Student: What is the target?

Tutor: A death-on-curing family toxin from a type II toxin-antitoxin system of Candidatus Roizmanbacteria, possibly just one domain. The site spans the helix from Glu23 to Tyr36, the following loop, and a second helix bearing Val99 and Ile103.

Student: The target sequence is: MGKPFRILQTNKKEIVVINLSLEQILLIHEDQINSYGGSHGLQDVALFESAVYRSHATFGGIDLYPSIYEKAGALVHSLLLNHPFVDGNKRTAMASMLVFLEINGYLFSATQKELVKTALSIENKKWNIKQISLWLQKHSKKIRR

The starting antibody Fv is: VH: QVQLVQSGAEVKKPGSSVKVSCKASGGSISKHGVSWVRQAPGQGLEWMGWIVPITGKKNYAQKFQGRVIITADESSNTAYMELNSLKSEDTAVYYCAKKVLRIIVIIGGLDYRYEVIWGQGTMVTVSS VL: DIVLTQTPLSLPVSLGDQASISCRSSQSANKYNLSNLVHWYLQKPGQSPKLLIYKTSYRASGVPDRFSGSGSGTDFTLKISRVEAEDLGVYFCSQPDSNNIITFGAGTKLELK

The two are predicted to dock like this:
Amino acid sequence: MGKPFRILQTNKKEIVVINLSLEQILLIHEDQINSYGGSHGLQDVALFESAVYRSHATFGGIDLYPSIYEKAGALVHSLLLNHPFVDGNKRTAMASMLVFLEINGYLFSATQKELVKTALSIENKKWNIKQISLWLQKHSKKIRR
Amino acid sequence: QVQLVQSGAEVKKPGSSVKVSCKASGGSISKHGVSWVRQAPGQGLEWMGWIVPITGKKNYAQKFQGRVIITADESSNTAYMELNSLKSEDTAVYYCAKKVLRIIVIIGGLDYRYEVIWGQGTMVTVSS
Amino acid sequence: DIVLTQTPLSLPVSLGDQASISCRSSQSANKYNLSNLVHWYLQKPGQSPKLLIYKTSYRASGVPDRFSGSGSGTDFTLKISRVEAEDLGVYFCSQPDSNNIITFGAGTKLELK
């Protein structure tokens, strides 16, 4: 049985960022491998943990990646560059970014070709987190005000 | 809800081949792998192989490598298992099965369901 | 390939008994490889197998809470707190490897004394 539906009140401004857990990203990875093939498994647990927690980073109590788009950018950038899985790193990083946006109330839209091109640009170090953030902002809508 | 419906029972002679079909309804065959598992009378379950229909990637159990061909046809929403050079030891019920991990994304959270859907089985009898 | 060793192969019980079935794996399972976790199936006579417990300890939809799974590393256990007539049949443990190659245990027949 899934979680009950809840209507968000627009006049309440206690917006808390919902981060994906290690287990949730492992489930996303399993889904990508089961859906499209490849081998399961992490090749580096520490690089996996580092990539997931990068988007949560603070300095002096202040988020290093304060916007939703910057947090999503940090997540996808770190997963692609740390390459923590045996297989499916691109798919998992892109899917995790999209799921992160959606659980925080943002709907992302781009073609499959554009998603692949962007993943390659990040891996080839042509895009930094700021560039990813701007691209995400361009392609996203907030679902509710 | 996905259902898997298999082709009917077959009686075969040694040395021949059999091709069992597994048609999905209520959902697509394309996403998530389809496994084939057999069970000889009074015996346990034996995994034969697997295909991911959307990519065509497949693996076979080493015991069946060279004798089994697993395929899928997305247009008919059907997976197939062909077993060649049949012997009496191949007499078994043949099952298709589909492991489905469903990730449910909602505003405020993420949940999941894990399901394994089995076909009804196809009896293949190999006898002289 | 993974080897799963189920014990016992036959488990005679009376209705209302507690039952315990063991599965030992040649490959360790851990929390960072969710796809390698052990699953449990029940097969009643003339039926397809049916998922009971997935990923070591989670009950599948519609499975009564008298069924529980536990284990870590290489040792896994299925328990039935009070056996009912509908629980009789053959229980299989199963473990996928990293390439989704699936191993089944030999099965445990739960039957009346």

Tutor: Numbering runs sequentially along each chain; H: and L: mark the antibody's heavy and light chains, and unprefixed residues are the target's. Nothing here has been made or tested; structures and outcomes are computed.

Student: Take H:valine 105 to leucine and L:leucine 34 to arginine. The valine touches Val99 and Glu102, the leucine Leu26 and Leu27. Is predicted binding stronger or weaker?

Tutor: Much weaker. H:Leu105 shifts from Val99 to Ile103, and L:Arg34 leaves both leucines for a salt bridge with Glu23. An exposed ion pair may poorly replace hydrophobic packing.

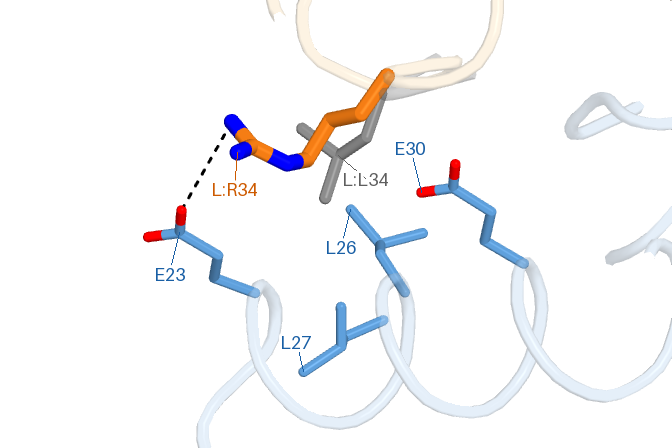
L:leucine 34 to arginine near Glu23, Leu26, Leu27 and Glu30, with old side chains gray, new ones orange and target residues blue. Each close-up shows one of several predicted models, with close polar atoms joined by dashes; the discussion ignores those that don't recur across predictions.

Student: How do H:isoleucine 103 to threonine, H:glycine 108 to asparagine and L:tyrosine 58 to tryptophan rank against the parent sequence? The isoleucine contacts Ile28 and Asp31, the glycine hydrogen-bonds backbone to backbone with Ile103, and the tyrosine grazes Glu23.

Tutor: Below it, in the prediction. L:Trp58 leans on Glu23, but H:Thr103 keeps no steady contact and H:Asn108 loses the backbone bond, probably loosening CDR-H3.

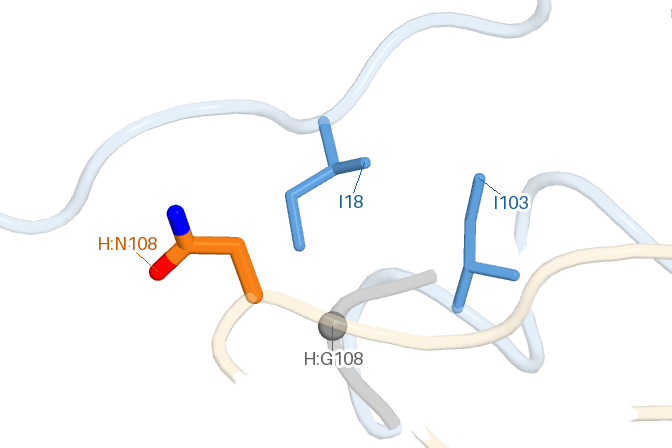
H:glycine 108 to asparagine, with Ile18 and Ile103.

Student: Would H:glycine 108 to valine, L:leucine 34 to tyrosine and L:lysine 55 to proline weaken or strengthen modelled binding? The lysine forms a salt bridge with Glu30.

Tutor: The prediction is far weaker, with no reliable pose. Proline cannot form that bridge, though any of the three could be responsible.

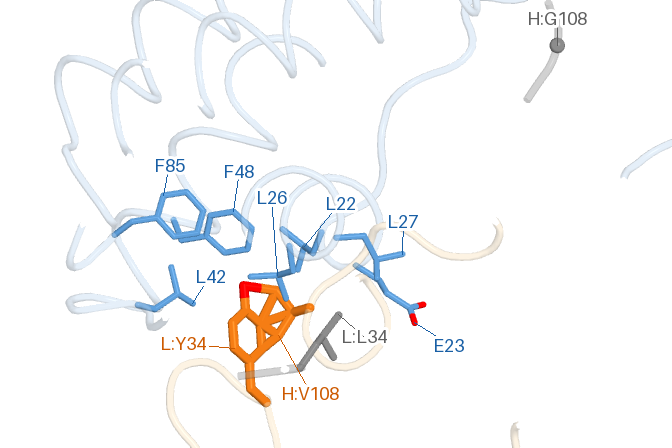
L:leucine 34 to tyrosine and H:glycine 108 to valine, overlaid on the parent's pose, with target residues including Leu26 and Leu27.

Student: L:serine 35 to arginine replaces a residue touching Glu30 and hydrogen-bonding to His40. True or false: computed binding stays about equal?

Tutor: False; it is predicted to be far worse. Arginine still touches His40 but loses the hydrogen bond and the Glu30 contact. This lone change suggests a small polar residue fits better.

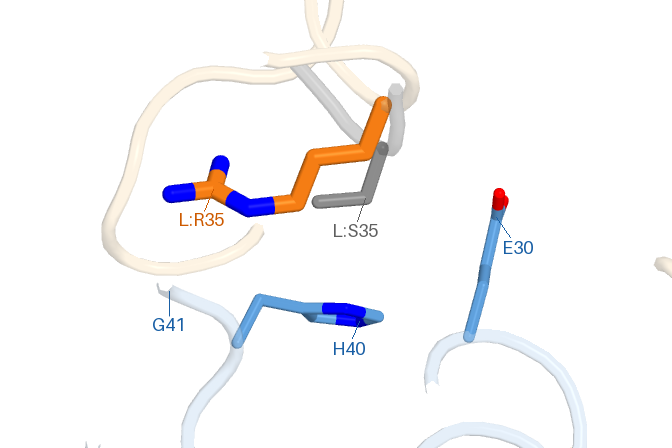
L:serine 35 to arginine, with Glu30, His40 and Gly41.

Student: Consider H:isoleucine 54 to tyrosine, H:glycine 108 to valine and L:leucine 34 to lysine. The isoleucine rests on Tyr36. Stronger or weaker?

Tutor: Much weaker, as modelled, and the placement is uncertain. Lysine seems ill suited to a leucine patch, but its effect cannot be separated.

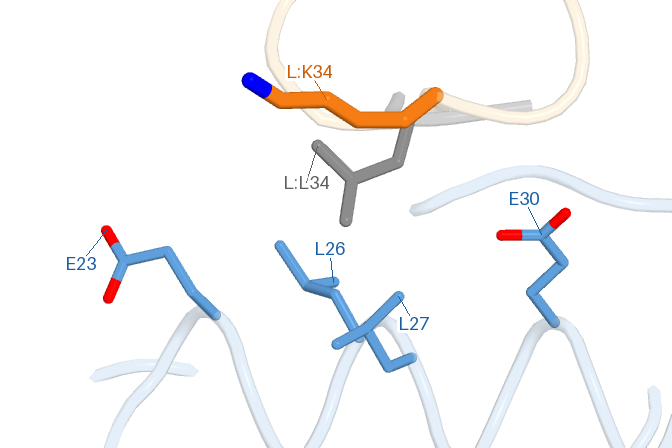
L:leucine 34 to lysine, with Glu23, Leu26, Leu27 and Glu30.

Student: Where do H:leucine 101 to proline, H:isoleucine 106 to leucine and H:tyrosine 112 to arginine rank? The leucine covers Leu27, Glu30 and Asp31, the isoleucine brushes Ile103, and the tyrosine meets Leu27.

Tutor: Predicted binding falls below the parent's. H:Arg112 keeps Leu27 and pairs with Glu23, and H:Leu106 stays peripheral. H:Pro101 only skims Asp31 and Asn34, so lost helix packing may outweigh the new bridge.

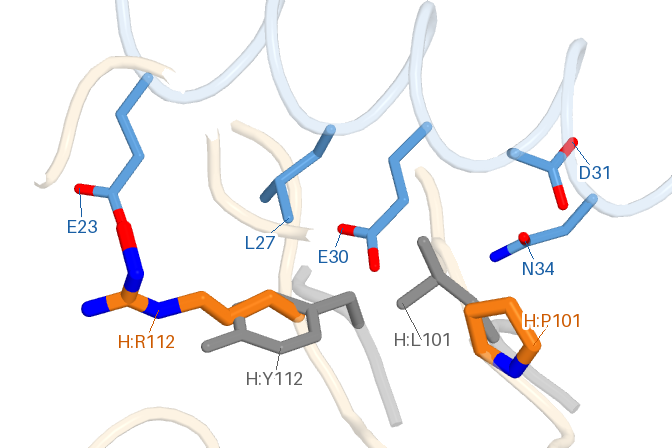
H:leucine 101 to proline and H:tyrosine 112 to arginine, with Glu23, Leu27, Glu30, Asp31 and Asn34.

Student: Is the mutant with H:leucine 110 to glutamine, L:aspartate 97 to tyrosine and L:serine 98 to leucine predicted to bind more weakly or strongly? The leucine touches Gln24, the aspartate grazes His40, and the serine bonds to His40's backbone.

Tutor: Far more weakly, by prediction. Without a trustworthy pose, contacts cannot explain why.

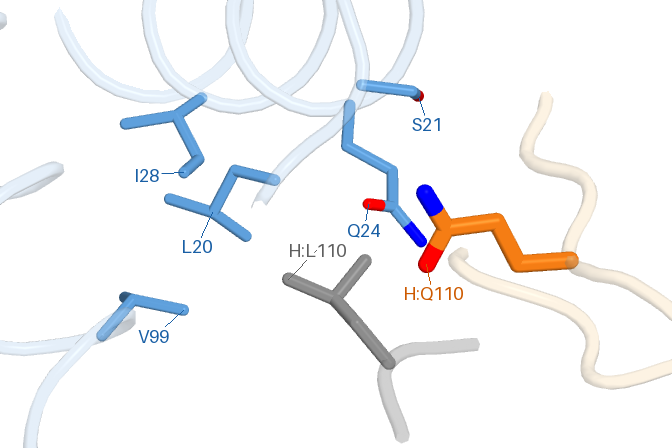
H:leucine 110 to glutamine, overlaid on the parent's pose, with Leu20, Ser21, Gln24, Ile28 and Val99.

Student: Take H:leucine 110 to lysine, H:arginine 113 to methionine and L:serine 35 to asparagine. The arginine has no steady contact. Is it true that this mutant matches the parent?

Tutor: False; computed binding is much worse, with no settled pose. Both polar replacements of H:Leu110 accompany losses, hinting at hydrophobic surroundings, though neither comes alone.

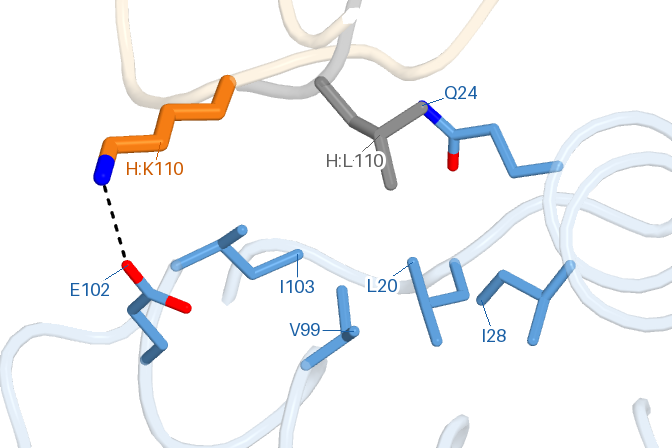
H:leucine 110 to lysine, with Leu20, Gln24, Ile28, Val99, Glu102 and Ile103.

Student: What about H:glycine 33 to serine, H:isoleucine 54 to leucine and H:glycine 108 to leucine? H:Gly33 bonds to Asn34's backbone. Stronger or weaker?

Tutor: Weaker, in the model. H:Leu54 keeps Tyr36 and H:Lys31 gains a bridge to Asp31, but both glycines' backbone bonds vanish. Side chains there may obstruct a close approach.

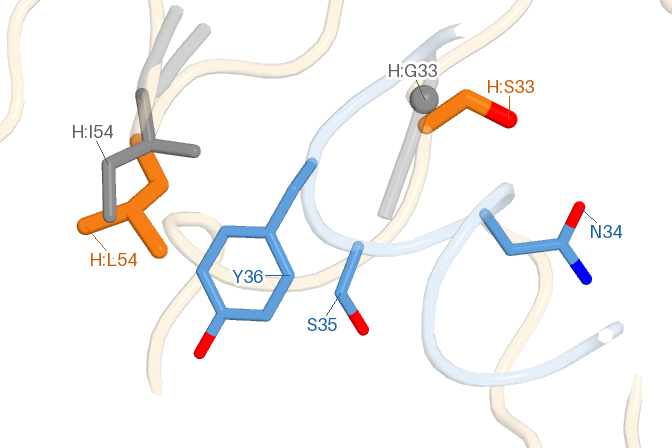
H:isoleucine 54 to leucine and H:glycine 33 to serine, with Asn34, Ser35 and Tyr36.

Student: How would you rank H:lysine 31 to arginine, L:leucine 34 to arginine and L:serine 35 to isoleucine? The lysine touches the target's Ser35.

Tutor: Below the parent in predicted binding. H:Arg31 hydrogen-bonds to Ser35, but L:Arg34 keeps only Leu26, and L:Ile35 touches His40 without bonding. Those light-chain losses plausibly dominate.

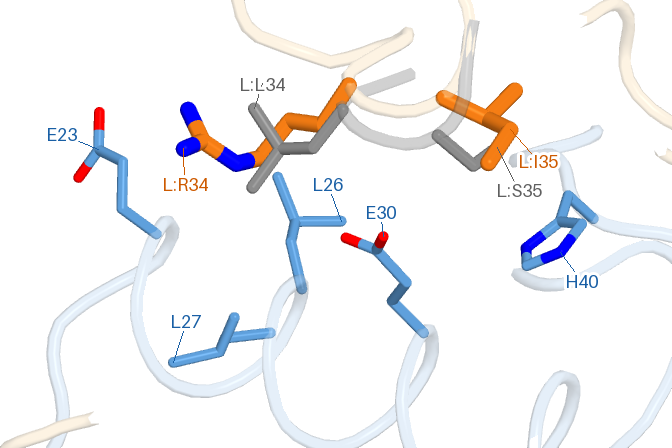
L:leucine 34 to arginine and L:serine 35 to isoleucine, with Glu23, Leu26, Leu27, Glu30 and His40.

Student: Would H:threonine 55 to tryptophan, H:glycine 108 to valine and L:aspartate 97 to asparagine weaken or strengthen predicted binding? The threonine lies against Tyr36 and hydrogen-bonds to its backbone.

Tutor: They are expected to weaken it greatly. As with every mutant carrying H:Val108, no dependable pose emerges, although tryptophan's bulk could also interfere.

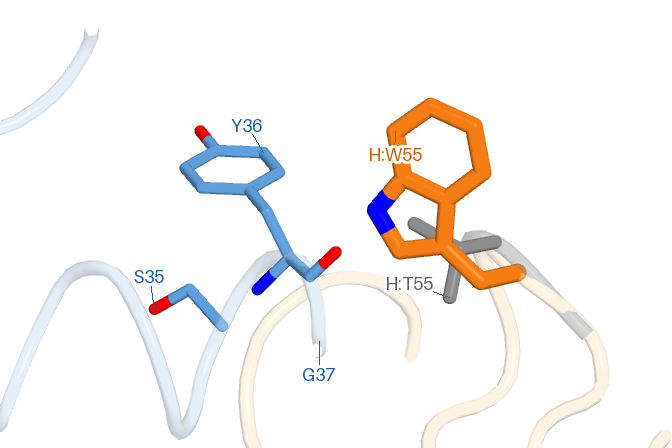
H:threonine 55 to tryptophan, with Ser35, Tyr36 and Gly37.

Student: Take H:histidine 32 to asparagine and H:threonine 55 to asparagine. The histidine bonds to Asp31 and touches Asn34. True or false: modelled binding is about unchanged?

Tutor: False; predicted binding improves, and this becomes the parent sequence. H:Asn55 retains the Tyr36 backbone bond, H:Asn32 merely brushes Asn34 and Ser35, and L:Asn100 loses its bond to Asn34. The contacts don't explain the gain.

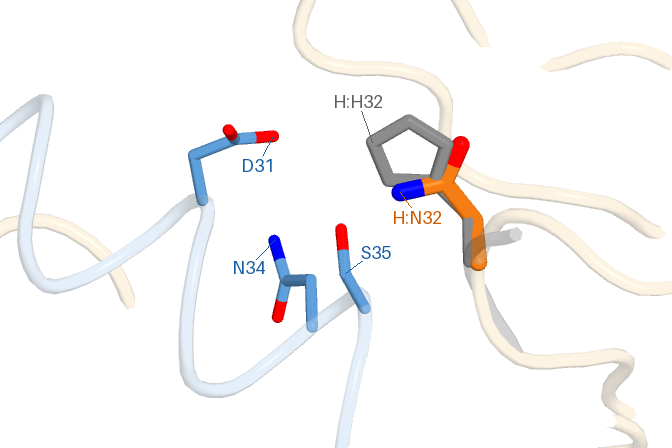
H:histidine 32 to asparagine, with Asp31, Asn34 and Ser35.

Student: H:leucine 110 to phenylalanine replaces the residue against Gln24. Stronger or weaker?

Tutor: Stronger, by prediction, so it joins the parent sequence. The ring keeps Gln24 and reaches Leu27, Ile28 and Val99, apparently filling a hydrophobic patch between the helices that leucine underfills.

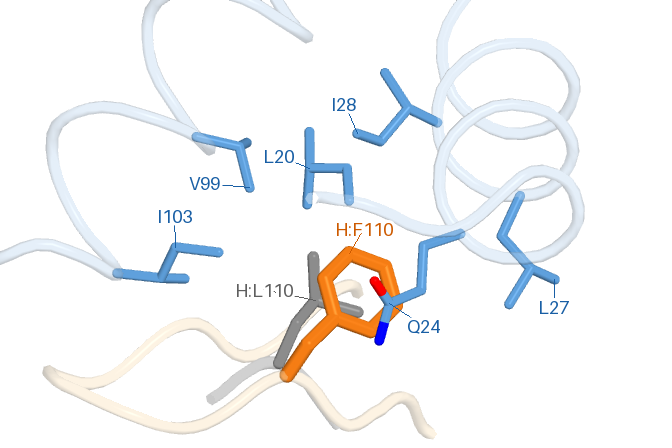
H:leucine 110 to phenylalanine, with Leu20, Gln24, Leu27, Ile28, Val99 and Ile103.

Student: Where do H:phenylalanine 110 to leucine, L:tyrosine 32 to glutamate and L:leucine 34 to histidine rank? The tyrosine touches Leu42 and Val45 and bonds to Glu49.

Tutor: Far below the parent, as computed, with no credible pose. H:Leu110 allows a pose in earlier designs, so the light-chain changes probably contribute, perhaps through repulsion from Glu49.

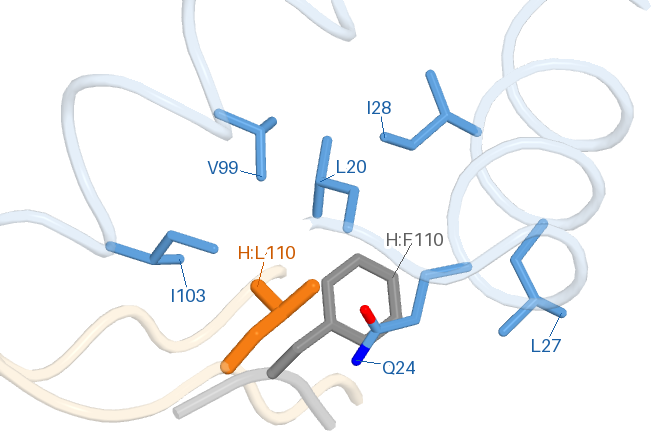
H:phenylalanine 110 to leucine, with Leu20, Gln24, Leu27, Ile28, Val99 and Ile103.

Student: Is the mutant with H:leucine 101 to isoleucine, H:arginine 102 to glutamate and H:isoleucine 106 to aspartate expected to bind more weakly or strongly? The leucine now touches Glu30 and Asp31, the arginine nothing steadily, and the isoleucine grazes Glu102 and Ile103.

Tutor: More strongly, the prediction says, and all three are kept. H:Ile101 adds Leu27, while the new acids make little or no contact. H:Lys99 gains a bridge to Glu30 and a bond to Asn34, and H:Trp50 meets Asn34, though L:Tyr32 loses its earlier contacts. CDR-H3 may sit better, but no single change earns the credit.

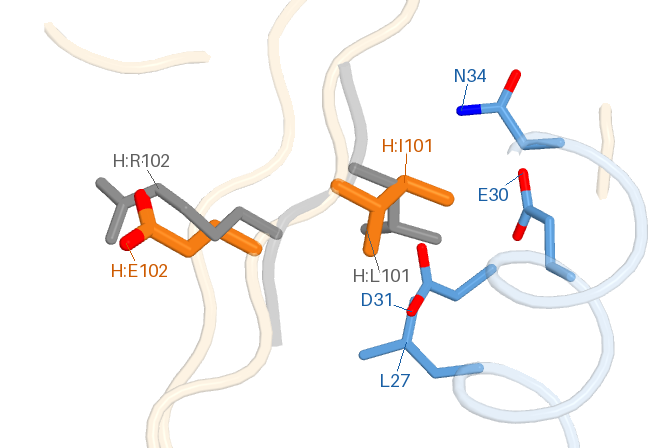
H:leucine 101 to isoleucine and H:arginine 102 to glutamate, with Leu27, Glu30, Asp31 and Asn34.

Student: Which design is best overall?

Tutor: That mutant, carrying H:Asn32, H:Asn55, H:Ile101, H:Glu102, H:Asp106 and H:Phe110. It is predicted to bind far better than the start, with a confidently modelled interface: VH: QVQLVQSGAEVKKPGSSVKVSCKASGGSISKNGVSWVRQAPGQGLEWMGWIVPINGKKNYAQKFQGRVIITADESSNTAYMELNSLKSEDTAVYYCAKKVIEIIVDIGGFDYRYEVIWGQGTMVTVSS VL: DIVLTQTPLSLPVSLGDQASISCRSSQSANKYNLSNLVHWYLQKPGQSPKLLIYKTSYRASGVPDRFSGSGSGTDFTLKISRVEAEDLGVYFCSQPDSNNIITFGAGTKLELK

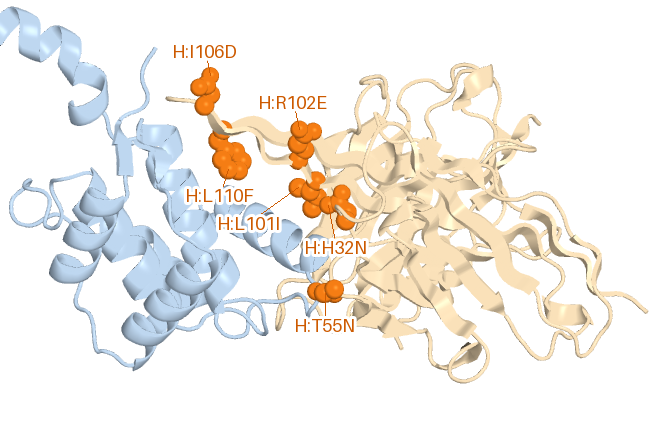
The final complex, target pale blue and binder pale orange, with changed side chains as orange spheres.

Student: What does this target want from a binder?

Tutor: The predictions favor hydrophobic CDR-H3 side chains across both helices: isoleucines at H:101 and H:103, valine at H:105 and, most clearly, phenylalanine at H:110. They favor H:Lys99 and L:Lys55 pairing with Glu30, H:Ile54 and H:Asn55 at Tyr36, and L:Ser98 and L:Asn100 bonding to His40. Glycines at H:33 and H:108 allow backbone bonds to Asn34 and Ile103.

They disfavor replacing those glycines, polar residues at H:110, proline at H:101, and exchanging L:Leu34 for charged or aromatic residues, though that evidence comes from combined changes. Enlarging L:Ser35 is also disfavored, with arginine costly even on its own.